Student: How does a small helical binder grip a surface that is mostly greasy but edged with polar groups?

Tutor: It has to cover the nonpolar side chains without crowding them or burying unpaired charges. Here that surface belongs to tRNA(adenine(34)) deaminase from Leishmaniinae. All the structures and binding outcomes we discuss come from computation, not measurement.

Student: The target sequence is: MSVHYVDTFMRAALREAELALEEGEVPVGCVLVRTEANETVYTKLALQSSDAVTNAPPHAALLRSCDQLAESCIAARGRNQTNLQHHALAHAEFIAVQKLIDDATRGGDGSAGASSSKTGASEGENGVVEEEKQNRLTSPPTTPPLSSLADYVLYVTVEPCVMCGAMLLYNRIAHVFFGCRNPRFGGNGTVLALHASPRQQQLLLQQPSQPDQSAATMPRFAGTSKSSPSVDEGGIVCRGEWWPGYVSEGGHTEAEAISLLQRFYERENPNAPGHKRRRKA

The starting binder, our first baseline, has 66 residues and two helices: MNSSFTRFNKFKSEMKYYIKIIEKIVKKLIDDYDDDDDDDDDDDKYYIYFYLMIIMIIKLLKKLQQ

Backbone model:
Amino acid sequence: MSVHYVDTFMRAALREAELALEEGEVPVGCVLVRTEANETVYTKLALQSSDAVTNAPPHAALLRSCDQLAESCIAARGRNQTNLQHHALAHAEFIAVQKLIDDATRGGDGSAGASSSKTGASEGENGVVEEEKQNRLTSPPTTPPLSSLADYVLYVTVEPCVMCGAMLLYNRIAHVFFGCRNPRFGGNGTVLALHASPRQQQLLLQQPSQPDQSAATMPRFAGTSKSSPSVDEGGIVCRGEWWPGYVSEGGHTEAEAISLLQRFYERENPNAPGHKRRRKA
Amino acid sequence: MNSSFTRFNKFKSEMKYYIKIIEKIVKKLIDDYDDDDDDDDDDDKYYIYFYLMIIMIIKLLKKLQQ
Repeated sequence: MSVHYVDTFMRAALREAELALEEGEVPVGCVLVRTEANETVYTKLALQSSDAVTNAPPHAALLRSCDQLAESCIAARGRNQTNLQHHALAHAEFIAVQKLIDDATRGGDGSAGASSSKTGASEGENGVVEEEKQNRLTSPPTTPPLSSLADYVLYVTVEPCVMCGAMLLYNRIAHVFFGCRNPRFGGNGTVLALHASPRQQQLLLQQPSQPDQSAATMPRFAGTSKSSPSVDEGGIVCRGEWWPGYVSEGGHTEAEAISLLQRFYERENPNAPGHKRRRKA
Repeated sequence: MNSSFTRFNKFKSEMKYYIKIIEKIVKKLIDDYDDDDDDDDDDDKYYIYFYLMIIMIIKLLKKLQQ
């Protein structure tokens, strides 16, 4: 099944990015949605569009119902928190995945699908769940080819950096939608293409012409000198482990994502001597 | 169920370790140079940091491959 873009979820990611901005953080936000829930919401919104074609404009209650359905389908939210604790890994993506894992360990079924029926029944008797959470260091050695992110779609306002891109690859994210590119550290096509599997890269190279639009779309990545050890250099990322890449699509709400970054770097007042002004997002 | 938890936690822990090493290396370079806060110098050190980060990410992924 192809995964469809649902603008509602990217707008939820943008709201997380706005919250990061208000907290003095780089405004990057994201949400995780189960693939199945994403397609369910997509289908319902398509039906709503059919009603709009029939010239039925006042659907405020219906729109609110669809928005509430979409909100209930968000499995985890994350936003940048790196300035709070000097943790370079406190990127929105790491935060959201951690929340997903914490909720799955506590919630019992692995999906944060908001099954409110699990109250009481699973709550008090699942001290095992807490012990499994405490035993994070146990059961790792026999890793079957399962990925708990394989059923999830990530919506993130800025292209995942190389660190996040690698984390998503290792955990087999199903699909990524992002807003604007990350010109300095982008790991999903700008500096490295960690999402592209060796097979996908081979197929792209067999295409005639220059389908590599990254140079035309984003020539400013530092890939000239610093990205010489490119991804897919003999399949360094994907060899031997069957880490099949993932589809990563950018440009969704790109202008709004860029606007938030510009507001952050302009609002990072130049009067703070320990904080360097950055003119570009 | 636990494989994704193990993968994510292992990746995060290894990455934290490498980040600390890279930050120490970059800090030593800065302290030894007694650099001013020239933006050009900061950009060079920024690229060194991220170049080291990219190398470490590739090494980490190869390590976790086996």

What do the binder mutations M15F and Y51W do?

Tutor: The variant scores far below the baseline. Met15, in the first helix, lies against the target's Leu89 and Met163, while Tyr51, in the second, has no regular partner. Extra bulk may clash, but no reliable binding arrangement emerges to show where.

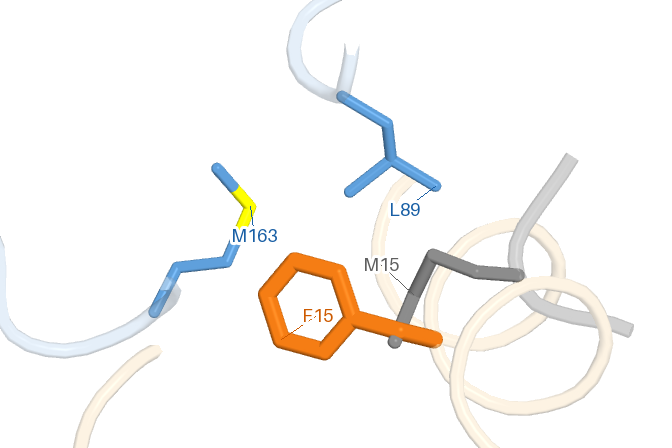
M15F beside target Leu89 and Met163; close-ups show old side chains gray, new ones orange and target residues blue. Here and below, any dashes link polar atoms that lie close in one sampled model; the discussion ignores those that don't recur across predictions.

Student: What about I57T and Q65M, in the second helix?

Tutor: Predicted affinity rises, making this the new baseline. Thr57 keeps the target's Val162 but gives up Met163. Where Gln65 met Glu241, Met65 reaches Leu169 and Trp243, plausibly good company for a nonpolar chain. The binder resettles, adding contacts with target Phe185 and Leu192. Either mutation could be responsible.

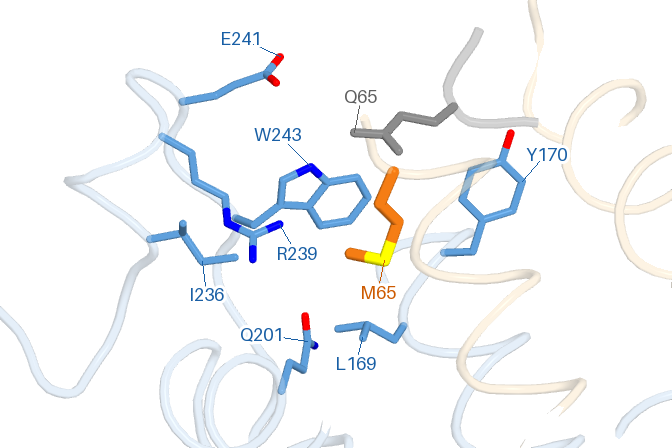
Q65M with target Leu169, Tyr170, Glu241 and Trp243.

Student: And D44N with L64D?

Tutor: Predicted affinity falls sharply. Position 44 makes no lasting contact either way. Asp64 stays against the target's Tyr170 and adds a backbone hydrogen bond, but replacing leucine with a charge beside that ring may be costly. The binder also moves, parting its Phe11 from target Phe94.

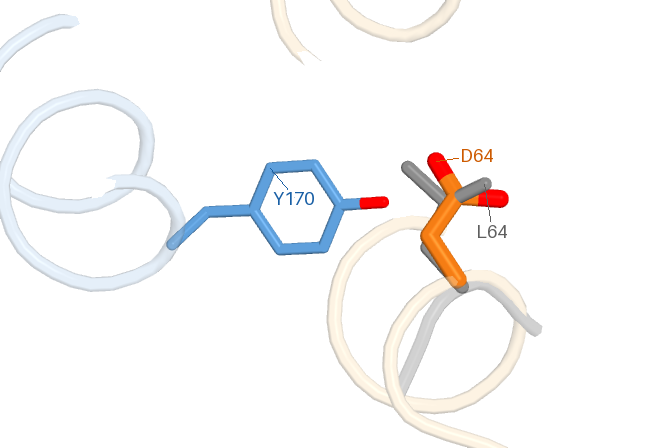
L64D beside target Tyr170, with the old binder laid onto the new pose.

Student: How do F11I and M53L fare, one in each helix?

Tutor: They score above the baseline, and both are carried forward. Ile11 retains the target's Ala166, Met167 and Tyr170, though not Phe94. Leu53 touches Met163 and Phe185, as methionine did. Compact, branched side chains may let the helices seat better: binder Ile19 now reaches Met163 too.

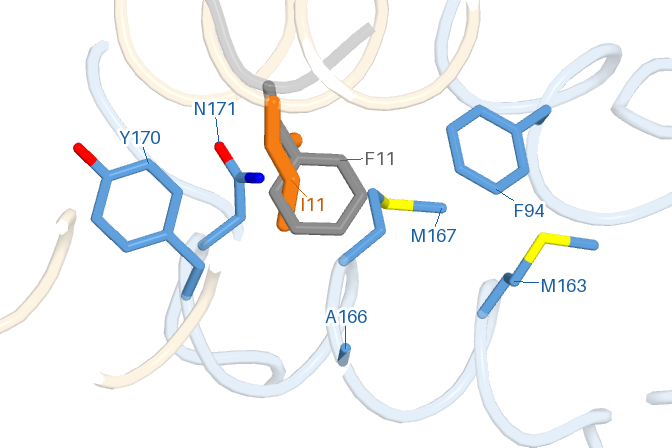
F11I with target Phe94, Ala166, Met167 and Tyr170.

Student: What if K27E and D42K each reverse a charge?

Tutor: Predicted affinity holds steady, so the baseline stays. Neither position, in the first helix or the connecting loop, engages the target before or after. Binder Ile54 loses target Leu192 without evident cost.

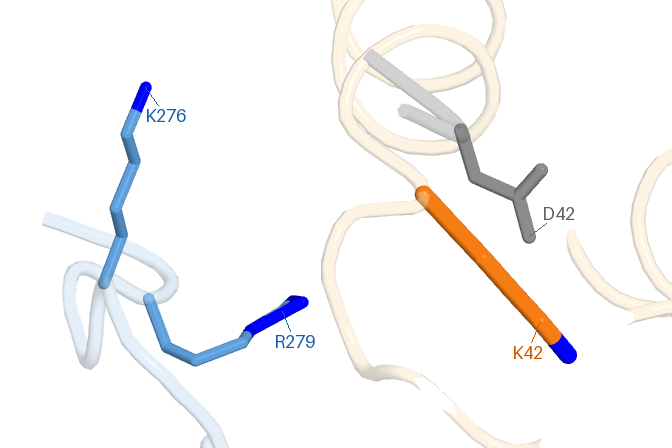
D42K with target Lys276 and Arg279.

Student: Y47D and I54Q, in the second helix?

Tutor: The variant scores level with the baseline. Asp47 grazes the target's Arg184, where tyrosine had no partner. Ile54 covered Val162, Phe185 and Leu192; with the binder repositioned, Gln54 keeps only Phe185. That nonpolar coverage may be dispensable.

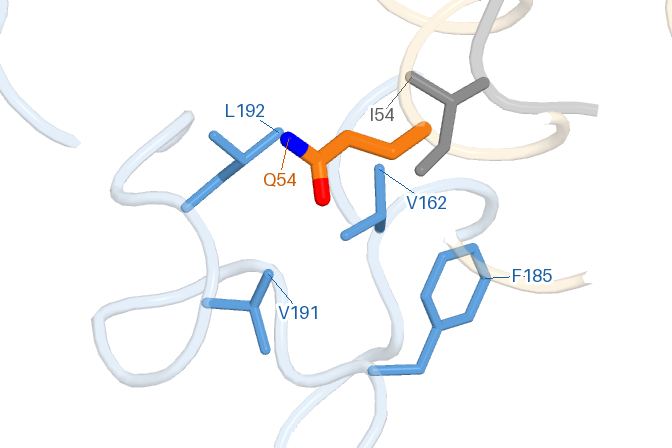
I54Q with target Val162, Phe185 and Leu192.

Student: Suppose I54Q comes with K12S instead?

Tutor: That pair scores far below the baseline. Lys12, in the first helix, lays its chain along the target's Phe94 and hydrogen-bonds to Gln98; short serine does neither. The binder shifts, with Gln54 still touching Val162 and Phe185. Since I54Q was just tolerated, losing lysine is the likelier cause.

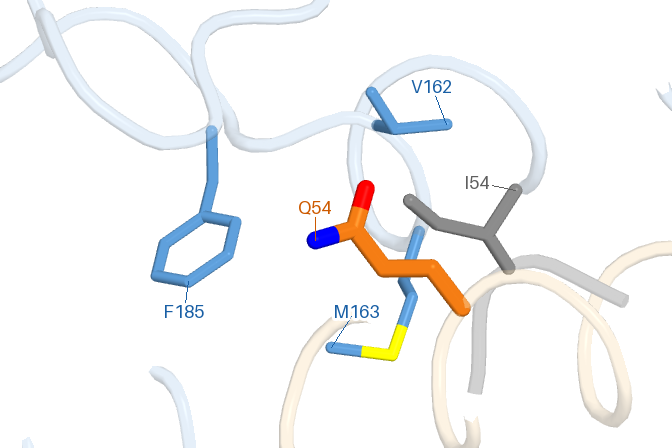
I54Q with target Val162, Met163 and Phe185, the old binder laid onto the new pose.

Student: How about L53S and L61M?

Tutor: Predicted affinity falls. Ser53 keeps the target's Phe185 but loses Met163. Met61, further along the helix, extends beyond leucine's partner Ala166 to Leu169 and Tyr170 as the binder moves. Serine may leave a greasy patch uncovered, or methionine may fit less well despite its reach.

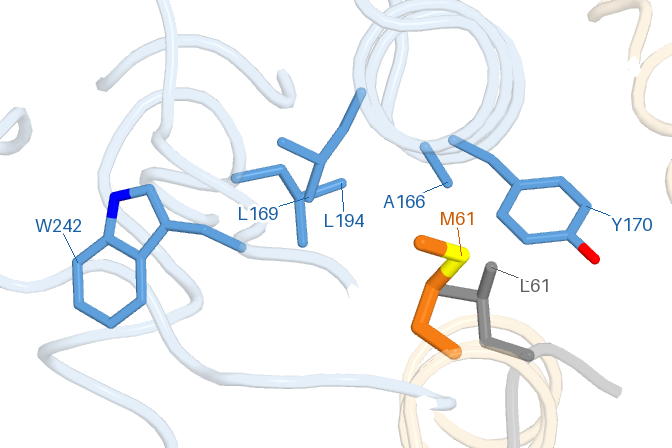
L61M with target Ala166, Leu169 and Tyr170.

Student: And two alanines, K12A and L61A?

Tutor: There is a steep fall in predicted affinity, with no trustworthy placement of the binder. Alanine is presumably too short to replace Lys12 at the target's Phe94 and Gln98, or Leu61 at Ala166. Their shares of the loss can't be separated.

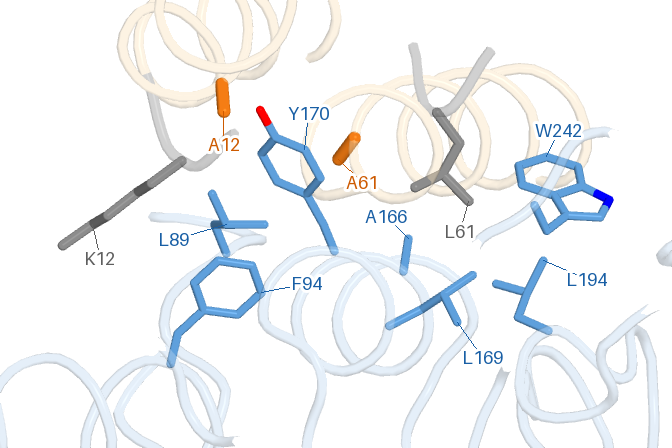
L61A and K12A laid onto the earlier pose, with target Phe94 and Ala166.

Student: What happens with S3T and Y46M?

Tutor: Predicted affinity is essentially unchanged. Thr3, in the opening loop, newly skims the target's Ser147. Tyr46, early in the second helix, only brushed Arg184 and Lys276, and Met46 still brushes Arg184. Such glancing contacts probably contribute little.

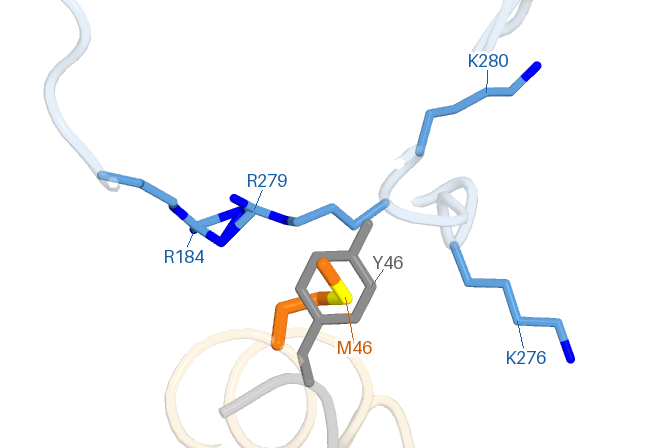
Y46M with target Arg184 and Lys276.

Student: Now Y46M alongside F5G?

Tutor: This scores about the same as the baseline. Phe5 nestled among the target's Ile101, Asn171 and the loop from Leu146 to Leu149; glycine just grazes Ile101 and Leu146. As the binder adjusts, its Ser4 meets Ser147 and forms a backbone hydrogen bond with Leu146, perhaps compensating. Met46 again skims Arg184.

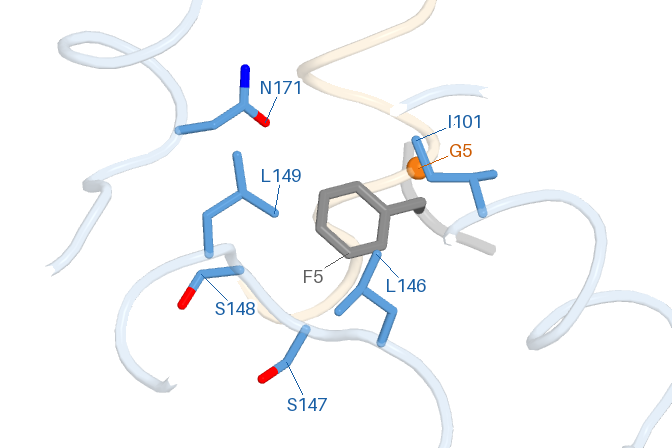
F5G with target Ile101, Leu146 to Leu149, and Asn171.

Student: What about S4A with I54Q?

Tutor: Predicted affinity stays put. Ser4 only brushed the target's Leu146, whereas Ala4 makes backbone hydrogen bonds with Leu146 and Ser147. Binder Asp43 gains a salt bridge to Arg184, while Gln54 retains only Leu192. The gains and losses may cancel, or all be minor.

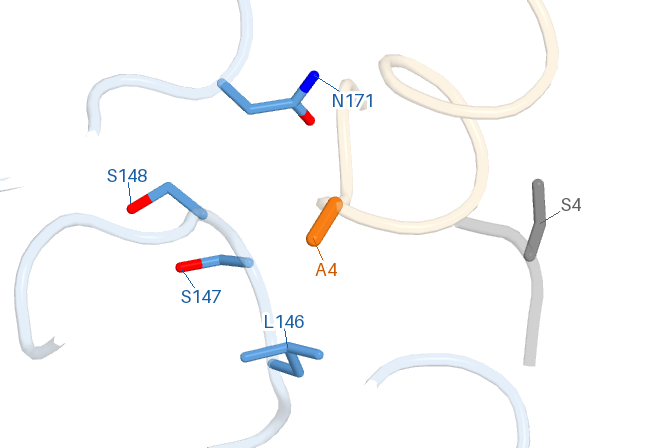
S4A with target Leu146, Ser147 and Ser148, the old binder laid onto the new pose.

Student: R7N and I11Y, both in the first helix?

Tutor: The variant scores below the baseline. Asn7 hydrogen-bonds to the target's Tyr170 and escapes arginine's like-charge neighbor, Arg172, but loses Trp243. Tyr11 adds Phe94 and a hydrogen bond to Met163's backbone. The binder moves, its Ile54 leaving Leu192. The contacts don't settle the cause, though a large ring at 11 may seat less well.

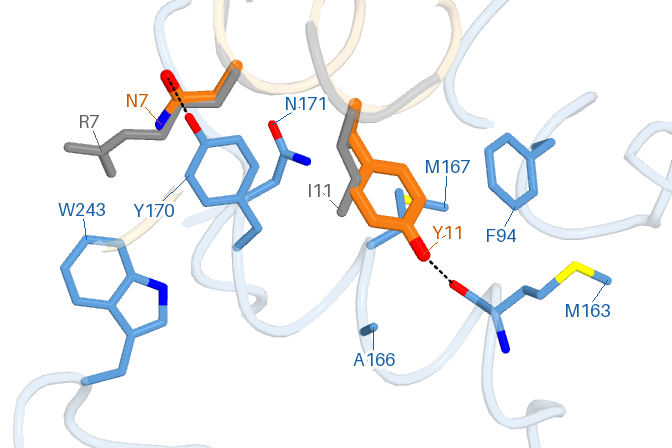
I11Y and R7N with target Phe94, Met163, Tyr170 and Trp243.

Student: And I54T with K62M?

Tutor: There is no real change in predicted affinity. Smaller Thr54 keeps the target's Leu192 while releasing Val162 and Phe185, again suggesting a forgiving position. Position 62, on the same helix, stays clear of the target.

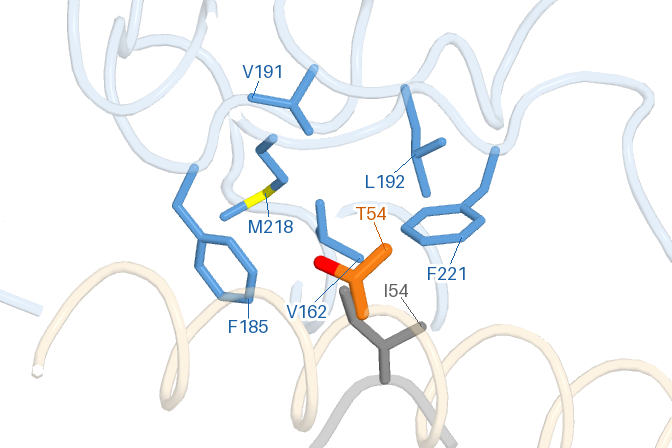
I54T with target Val162, Phe185 and Leu192.

Student: D39I and D40N, in the connecting loop?

Tutor: They score on a par with the baseline, despite some repositioning. Ile39 loses aspartate's faint touch on the target's Arg279, and position 40 has no partner either way. These acids seem to add little.

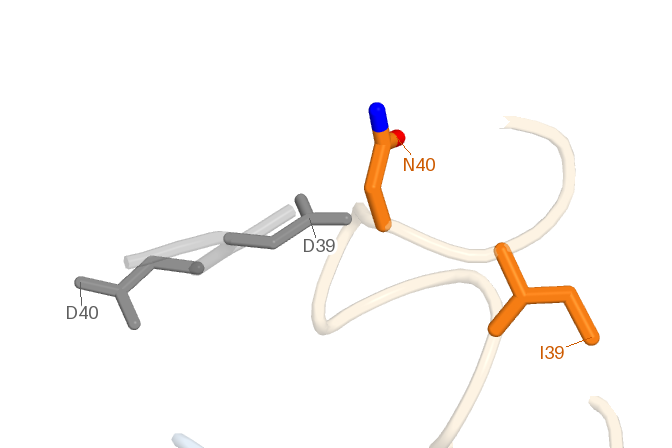
D40N and D39I, the old binder laid onto the new pose, with no target residue close enough to draw.

Student: What do F5S and L61K do?

Tutor: Predicted affinity falls a long way, and the binder's position becomes uncertain. Serine removes the ring beside the target's Ile101, while lysine brings charge where leucine met Ala166. Glycine at 5 was tolerated, so L61K is the stronger suspect.

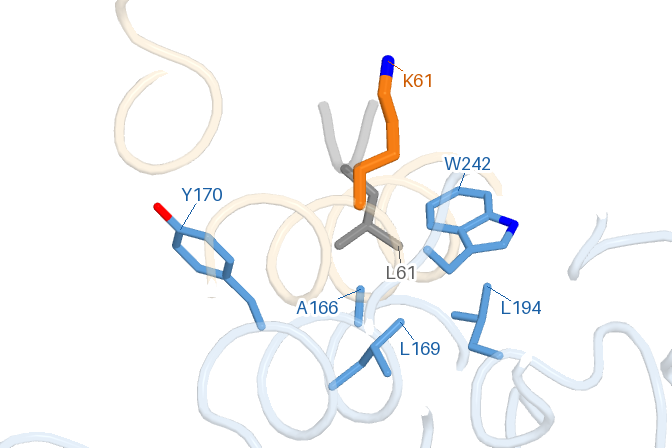
L61K laid onto the earlier pose, with target Ala166, Leu169 and Tyr170.

Student: And E23F with L61W?

Tutor: These score far below the baseline, with no dependable model of the complex. Glu23, in the first helix, had no target partner. Tryptophan may be too bulky for leucine's place against the target's Ala166, although E23F could contribute.

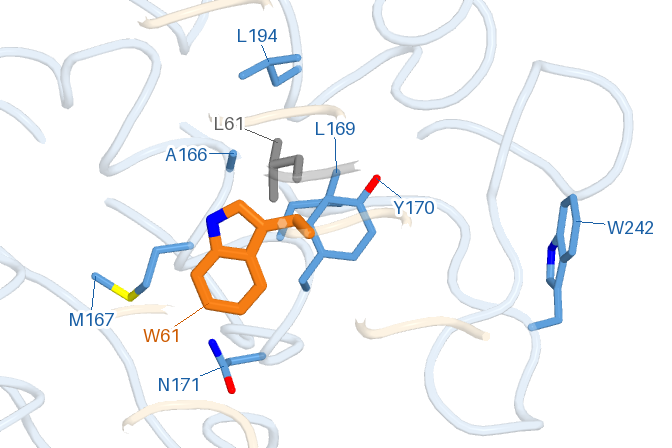
L61W with target Ala166, Leu169, Tyr170 and Trp242.

Student: Which design comes out best?

Tutor: The one carrying F11I, M53L, I57T and Q65M. It scores far above the start, with a confidently predicted interface: MNSSFTRFNKIKSEMKYYIKIIEKIVKKLIDDYDDDDDDDDDDDKYYIYFYLLIIMTIKLLKKLMQ

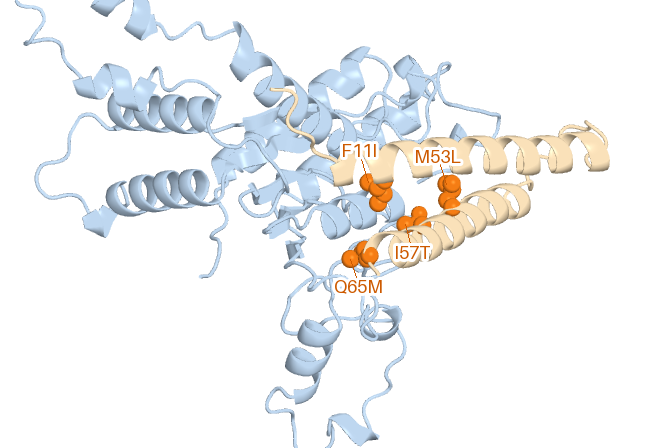
The final complex, with the target pale blue, the binder pale orange and the changed side chains as orange spheres.

Student: So what does this target want from a binder?

Tutor: The predictions favor well-fitted nonpolar side chains from both helices. On the first, Phe8 covers the target's Phe94, Val97 and Ile101, Ile11 meets Met167 and Tyr170, and Met15 and Ile19 meet Leu89 and Met163. Lys12 appears valuable, offering Phe94 a long chain and Gln98 a hydrogen bond.

On the second, they favor Leu53 against target Met163 and Phe185, small Thr57 at Val162, Leu61 at Ala166, Leu64 at Tyr170, and Met65 by Leu169 and Trp243. Positions 5, 46 and 54 and the tested connecting-loop acids look more adaptable.

They argue against shortening Lys12, replacing Leu61, charging position 64, putting serine at 53, or placing rings at 11 and 15. Mutations always came in pairs, so each preference is an inference, and extra contacts alone are no guarantee of higher predicted affinity.